The target is a DUF7674 domain-containing protein from Hymenobacter.

Target sequence: MISPTHVKEFLVSHFPELAPELNVPENQHSLPRQLRIFAVFTQQAAEEGSLTTLKECLVVADLLRAEDEQLAHAIQNTYLRGLHFKQNAYSAQLARLLMPTQLYAVFARN

Starting binder sequence: DKEALRLIEKVRKIAEGPVDKAEKRKLEKLLHKIMKILEAMEKNAPPSDKKLRSKIKRAKKKTMQLAMLALEEGPLDKKKFAKVLNELEKIVKS

Co-folded model of the target and the binder:
């Protein structure tokens, strides 16, 4: 049961290192800003080769996508559009191998 | 590439010892460095050199297999990891 107003708390529970940035006043109540921060964090994990963290990010994104229609639209239009996994064959393969099936279906349409 | 072989040896030493979560993260980072070297080699390989490009593609596939093994939940499958690592080393040396 993750409402759009609790996304920040959910992200911090999985990724405590995001708390300082997510708790900045401009970000605390903005779902798009929270998801952009999460997308940058996910992309950084991929670029650094932190595959355990990357996989956890993608699982969490799929959980949010599955929770309700507003979150599904925000994941599609903000989070996934902020990922640059189609830039090369390696990152595209990471997306295919690590994304949960439903998340990948949405990602591949973009 | 001599640097890729050096990194493969570091991976081997970690995998032969005790492998907890911290060691798995070290394996992930080293395999990422190997992948970056292979991507650089692929970028610099002449398009006409099909043998070299096929070799690099096979090495990238083995490197990804090792990364997926390190990512698996539970204890590292050391037998399979060593087998794939030996295959990667042979490809790189060839």
């Amino acid at each position: 049961m993750i409402s759009p107003t609790h996304v920040k708390e959910f992200l911090v529970s999985h990724f405590p290192e995001l708390a300082p940035e997510l708790n900045v006043p401009e970000n605390q109540h903005s779902l798009p800003r929270q998801l952009r921060i999460f997308a940058v964090f996910t992309q950084q994990a991929a670029e650094e080769g932190s595959l355990t963290t990357l996989k956890e990010c993608l699982v969490v994104a799929d959980l949010l996508r599955a929770e309700d229609e507003q979150l599904a639209h925000a994941i599609q239009n903000t989070y996934l559009r902020g990922l640059h996994f189609k830039q090369n064959a390696y990152s595209a393969q990471l997306a295919r191998l690590l994304m949960p099936t439903q998340l990948y279906a949405v990602f591949a349409r973009n | 590439d001599k640097e890729a072989l050096r990194l493969i040896e570091k991976v081997r030493k970690i995998a032969e010892g005790p492998v907890d979560k911290a060691e798995k993260r070290k394996l992930e980072k080293l395999l990422h460095k190997i992948m970056k070297i292979l991507e650089a080699m692929e970028k610099n390989a002449p398009p006409s050199d099909k043998k070299l490009r096929s070799k690099i593609k096979r090495a990238k596939k083995k490197t990804m297999q090792l990364a997926m093994l390190a990512l698996e939940e539970g204890p590292l499958d050391k037998k399979k990891f060593a087998k794939v690592l030996n295959e990667l080393e042979k490809i790189v040396k060839s």

All structures and outcomes here are computed predictions, and none has been tested in the lab.

## Step 1: positions 25, 32 and 64

R25->K + H32->S + M64->F is expected to give a much weaker binder. In the starting design, binder helix 2 lays R25 against target T52, while its H32 hydrogen-bonds to the backbone of target E47. On binder helix 3, M64 lies among target Y90, Q93, L94 and L97. Serine may be too short to replace histidine, and phenylalanine too rigid to replace methionine. The variant cannot be placed reliably on the target, so these are inferences from the old contacts.

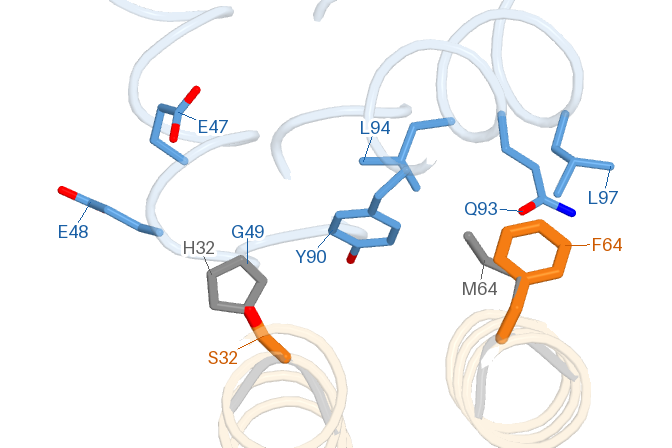
M64->F and H32->S laid onto the earlier pose near target E47, Y90 and L97, with old side chains gray, new ones orange and target residues blue. These views use one predicted model apiece and draw its polar contacts as dashes; the discussion ignores those that don't recur across predictions.

## Step 2: positions 25 and 68

With R25->Q + M68->W, the design is again expected to be a far weaker binder. Binder M68 rests on target L97 and L98, a hydrophobic patch that suits a flexible, nonpolar side chain. A bulky indole might crowd it, and glutamine shortens the side chain that meets target T52. No dependable bound structure emerges to separate these effects.

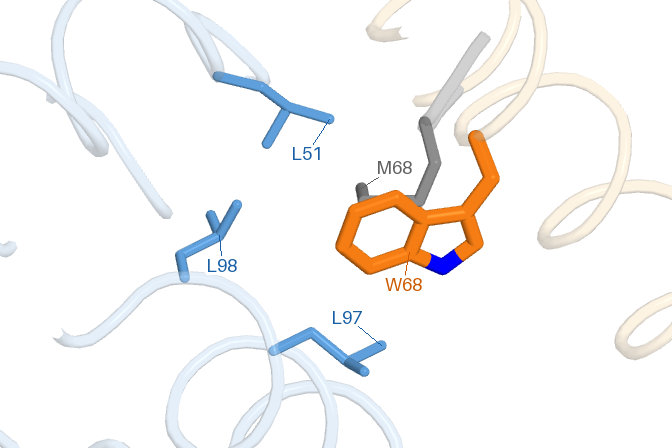
M68->W beside target L51, L97 and L98.

## Step 3: positions 28 and 36

E28->Q + K36->R is expected to make a much stronger binder and becomes the working design. Binder E28 hydrogen-bonds to target T52 and to the backbones of L51 and T52. Glutamine keeps the T52 bonds and trades the L51 bond for packing against that residue. Binder K36 only grazes target E47, whereas arginine hydrogen-bonds to its backbone.

Nearby, binder H32 leaves target E48 and gains packing and a hydrogen bond with Y90, and binder E39 gains a bond to the Y90 backbone. This closer hold on the tyrosine may explain the gain, though neither edit can be credited alone.

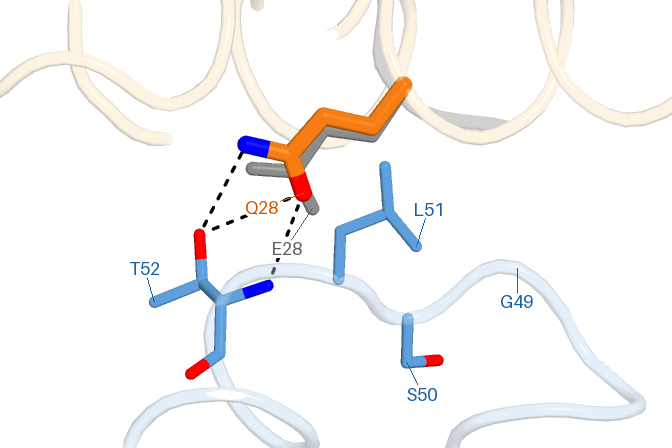
E28->Q beside target G49, S50, L51 and T52.

## Step 4: positions 32, 35 and 39

A much weaker binder is expected from H32->G + M35->Y + E39->I. All three binder positions touch target Y90 in the working design. Glycine removes the histidine's hydrogen bonds and tends to destabilize helices, isoleucine cannot replace the glutamate's bond, and tyrosine adds a rigid ring. Any of these could account for the variant's uncertain placement.

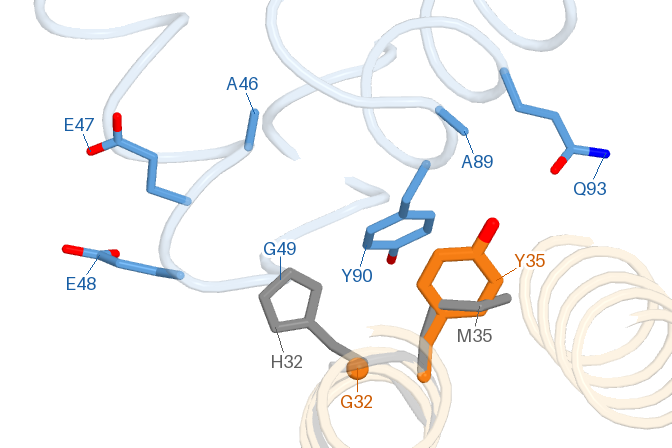
H32->G and M35->Y laid onto the earlier pose near target E47, G49 and Y90.

## Step 5: positions 28, 39 and 82

Q28->E + E39->I + A82->S is also expected to be far weaker as a binder, and its position on the target is unresolved. Glutamate at binder position 28 already bonds to the target in the starting design, and A82, on binder helix 4, has no consistent target contact. Suspicion therefore falls mainly on I39, whose side chain cannot hydrogen-bond to the backbone of target Y90.

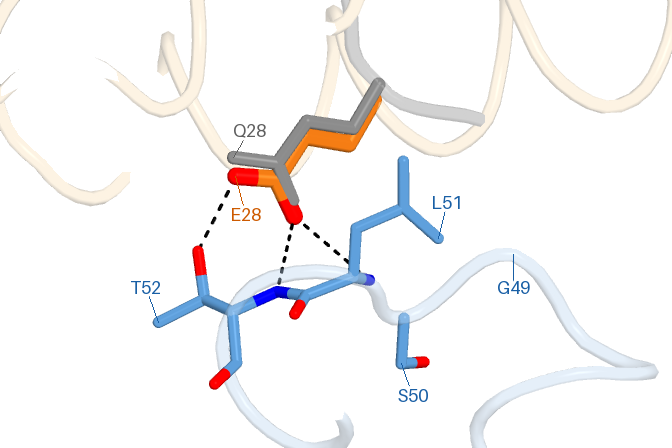
Q28->E beside target G49, S50, L51 and T52.

## Step 6: positions 64 and 71

The expected result of M64->Q + L71->T is a much weaker binder. Both edits put polar groups on the hydrophobic face of binder helix 3, where M64 meets target Y90, L94 and L97, and L71 meets target L51, T52 and K55. Burying polar groups without partners is costly, and threonine has less reach than leucine, but no trustworthy complex is available to confirm this.

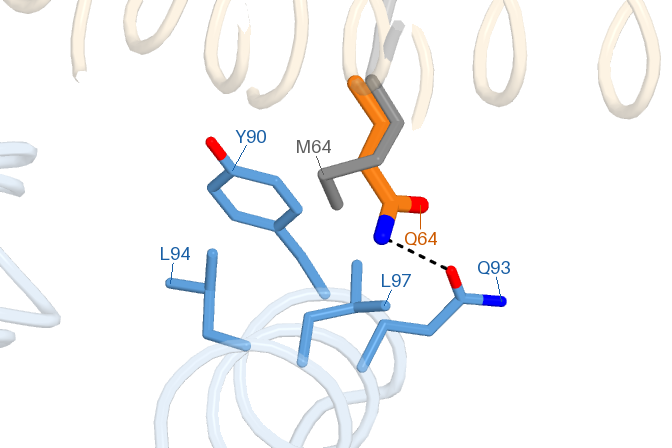
M64->Q beside target Y90, Q93, L94 and L97.

## Step 7: positions 39, 60 and 64

E39->R + K60->N + M64->I is expected to leave a far weaker binder, with no well-defined binding mode. Binder K60 only brushes target A89, so the other edits seem likelier causes. Arginine reverses the charge beside the backbone of target Y90. Isoleucine keeps binder position 64 hydrophobic, but it is shorter and branched, so shape may matter there too.

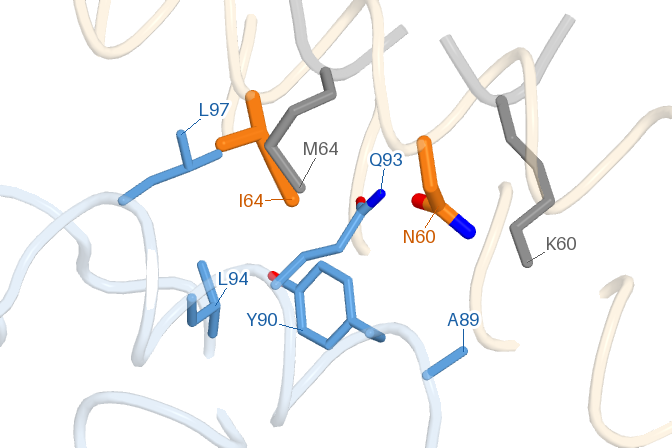
M64->I and K60->N near target A89, Y90, Q93, L94 and L97.

## Step 8: positions 32 and 68

For H32->N + M68->W, the expectation is a much weaker binder. Asparagine can form hydrogen bonds, but it lacks the ring with which binder H32 spans target E47, G49 and Y90. Tryptophan again adds bulk opposite target L97 and L98. The predicted arrangement is too uncertain to show which matters more.

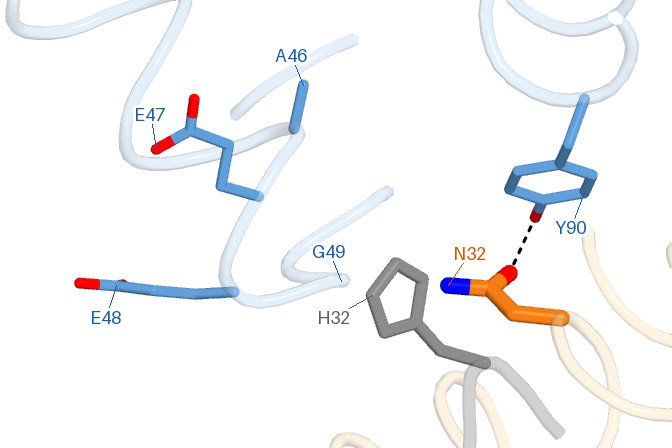
H32->N beside target E47, G49 and Y90.

## Step 9: positions 60 and 64

K60->A + M64->W is expected to produce a much weaker binder. Here the contacts can be read: binder W64 touches target Y90, Q93, L94 and L97, just as methionine does, and A60 gives up a marginal contact with target A89. However, binder E39 loses its hydrogen bond to the Y90 backbone. The larger ring may disturb the fit around the tyrosine, although the contacts only partly explain so large a drop.

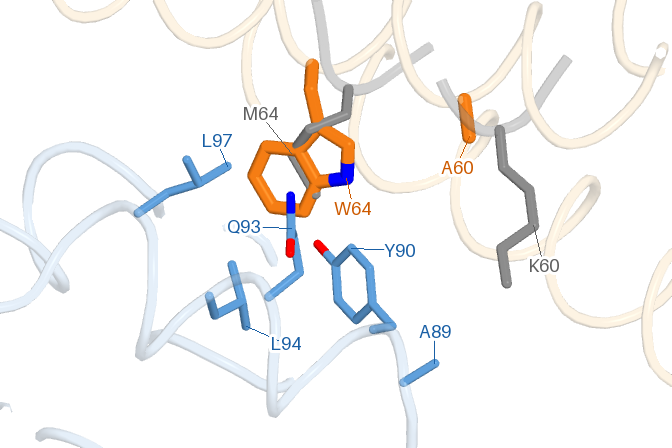
M64->W and K60->A near target A89, Y90, Q93, L94 and L97.

## Step 10: positions 28 and 32

Q28->F + H32->S yields what is expected to be a far weaker binder, with no reliable placement. Binder Q28 and H32 hydrogen-bond to the target stretch from E47 to T52, largely through its backbone. Phenylalanine offers no side-chain hydrogen bonds, and serine probably cannot reach as far as histidine, so both anchors may be lost together.

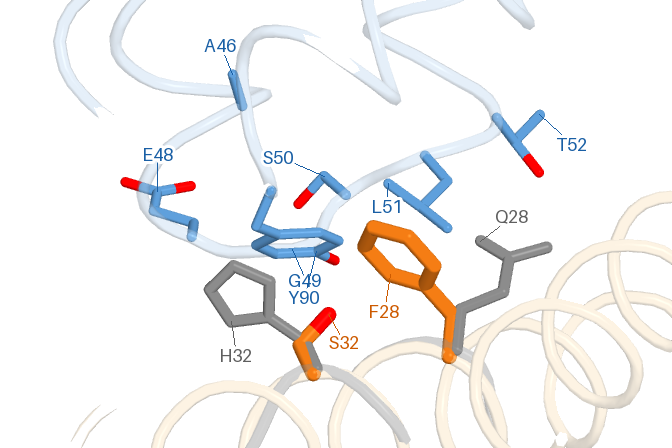
Q28->F and H32->S laid onto the earlier pose near target G49, L51, T52 and Y90.

## Step 11: positions 28, 29 and 67

A far weaker binder is likewise expected with Q28->M + K29->S + A67->V. Methionine resembles glutamine in length but is a poor substitute for its hydrogen bonds to target T52. The other sites make only light contact, binder K29 with target E48, G49 and S50, and binder A67 with target L51. Without a credible complex, the effects of serine and valine remain unknown.

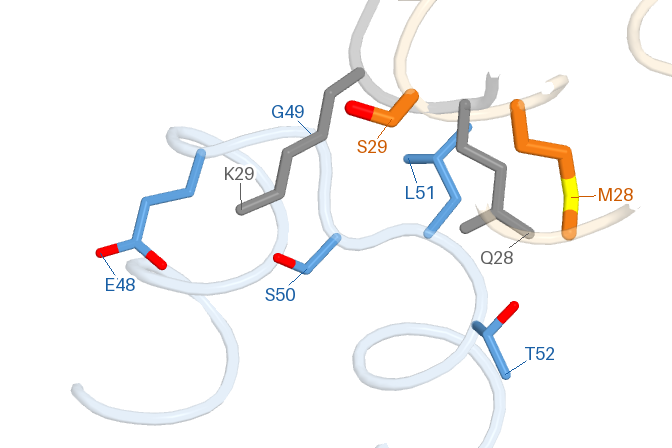
Q28->M and K29->S near target E48, G49, S50, L51 and T52.

## Step 12: positions 35 and 64

After M35->V + M64->E, the binder is expected to be much weaker. The two binder methionines both lean on target Y90. Valine may fall short of the ring, and glutamate brings a charge toward target L94 and L97, where shedding its water would be costly. The variant finds no convincing fit.

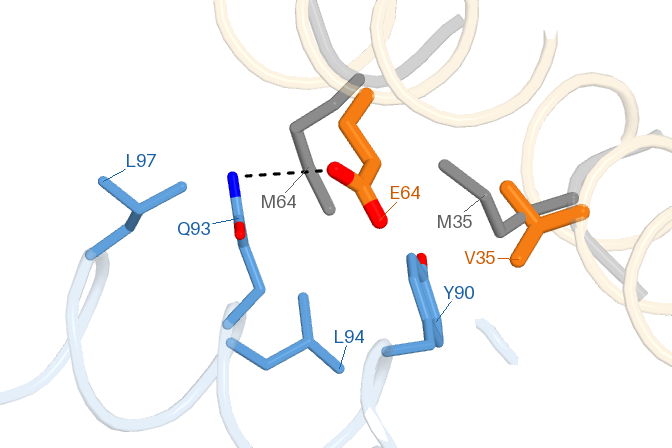
M64->E and M35->V near target Y90, Q93, L94 and L97.

## Step 13: positions 28 and 36

Q28->M + R36->E is expected to be a much weaker binder, and how it would sit is unclear. Methionine again removes the amide that bonds to target T52. Glutamate cannot donate the hydrogen bond that binder R36 gives to the backbone of target E47, and it may be repelled by the acidic E47 and E48.

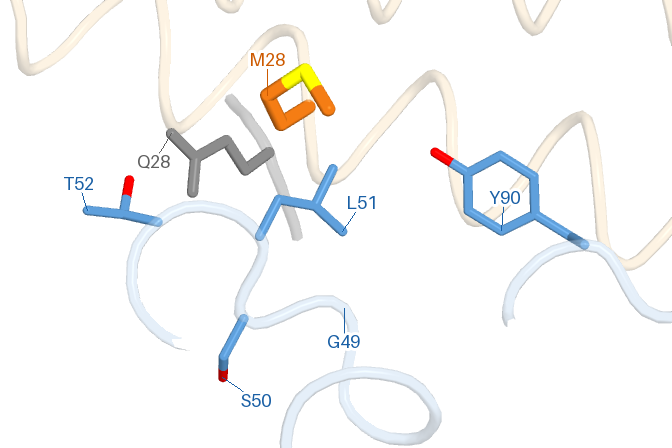
Q28->M near target S50, L51, T52 and Y90.

## Step 14: positions 35, 39 and 68

The combination M35->I + E39->I + M68->Y is expected to make a far weaker binder. It puts branched side chains at two binder positions facing target Y90, removing the glutamate that bonds to its backbone, and sets an aromatic ring opposite target L97 and L98. Poor shape matching is plausible, but the complex is too doubtful to inspect.

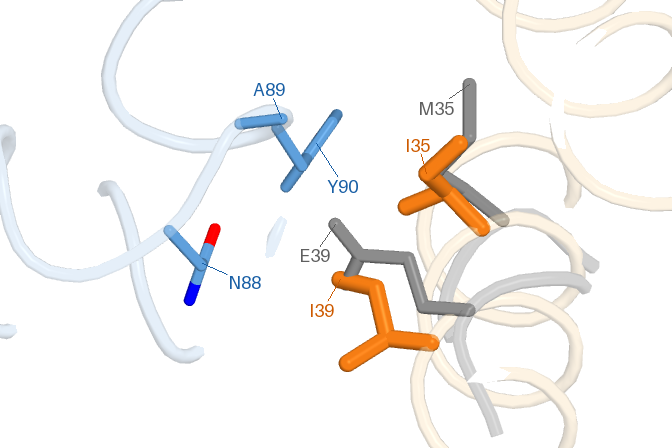
E39->I and M35->I near target N88, A89 and Y90.

## Step 15: positions 29 and 39

K29->R + E39->V is expected to result in a much weaker binder that has no settled position on the target. Arginine keeps the charge at a binder site only loosely touching target E48, G49 and S50. Valine is the more drastic change, and losing the bond from binder E39 to the backbone of target Y90 is the likelier cause.

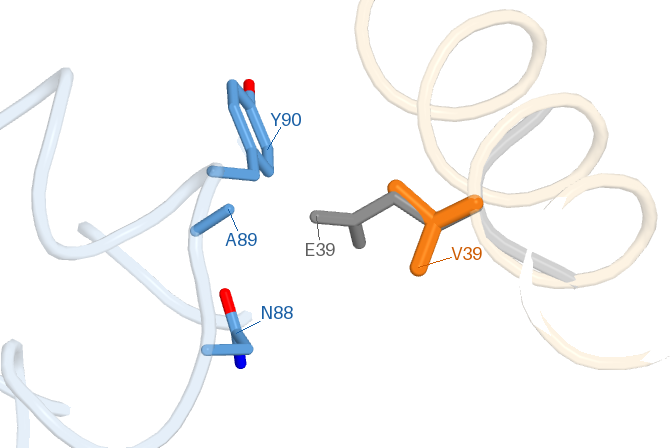
E39->V laid onto the earlier pose near target N88, A89 and Y90.

## Step 16: positions 28, 36 and 67

Q28->E + R36->K + A67->I is expected to give a stronger binder and becomes the working design. Where binder A67 only skims target L51, isoleucine nestles against both L51 and Y90, plausibly filling spare room between them. Binder E28 recovers its bond to the L51 backbone, and K36 lies against Y90 in place of arginine's bond to target E47. Binder K29 gains a hydrogen bond to target S50, while binder M64 loses contact with target L94.

The edits at 28 and 36 restore the starting residues, so this design differs from the start only by A67->I. That comparison isolates the isoleucine, which is enough for a large predicted gain over the start.

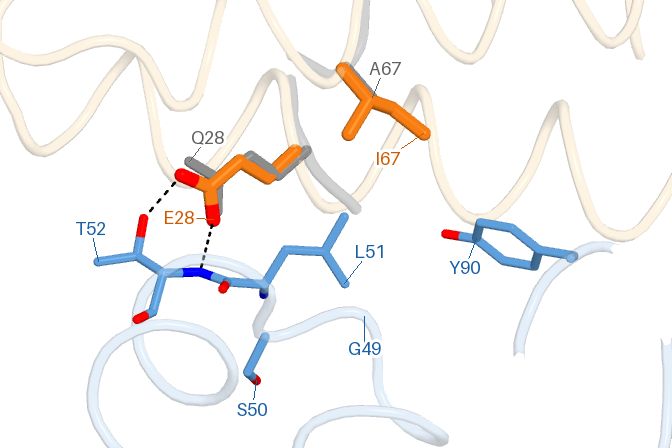
Q28->E and A67->I near target S50, L51, T52 and Y90.

## The resulting design

The best design overall comes from step 16, and its interface is predicted with confidence.

Final binder sequence: DKEALRLIEKVRKIAEGPVDKAEKRKLEKLLHKIMKILEAMEKNAPPSDKKLRSKIKRAKKKTMQLIMLALEEGPLDKKKFAKVLNELEKIVKS

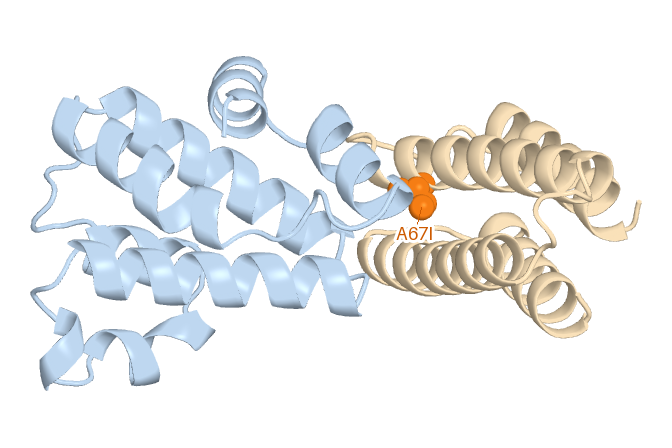
The whole final complex, with the target pale blue, the binder pale orange and the side chain that differs from the start as orange spheres.

## What this target wants

The predictions favor a binder that surrounds target Y90 and covers the neighboring leucines. On binder helix 3, the best-supported choice is isoleucine at 67, bridging target L51 and Y90. Around it, flexible methionines suit 64 and 68, facing target L97 and its neighbors, and L71 covers target L51.

On binder helix 2, the predictions favor hydrogen bonds to the target's backbone: glutamate or glutamine at 28 for T52, histidine at 32 for E47 and G49, and glutamate at 39 for Y90. Binder H32 and M35 also lie against Y90, and binder K29 bonds to target S50. Lysine or arginine at binder position 36 appears in the better designs.

The changes to avoid in the binder are nonpolar residues at 28 or 39, smaller residues at 32, charge reversals at 36 or 39, and aromatic, branched or polar replacements for the interface methionines. These are only ever tried alongside other edits, so each warning is less certain than the predicted benefit of I67.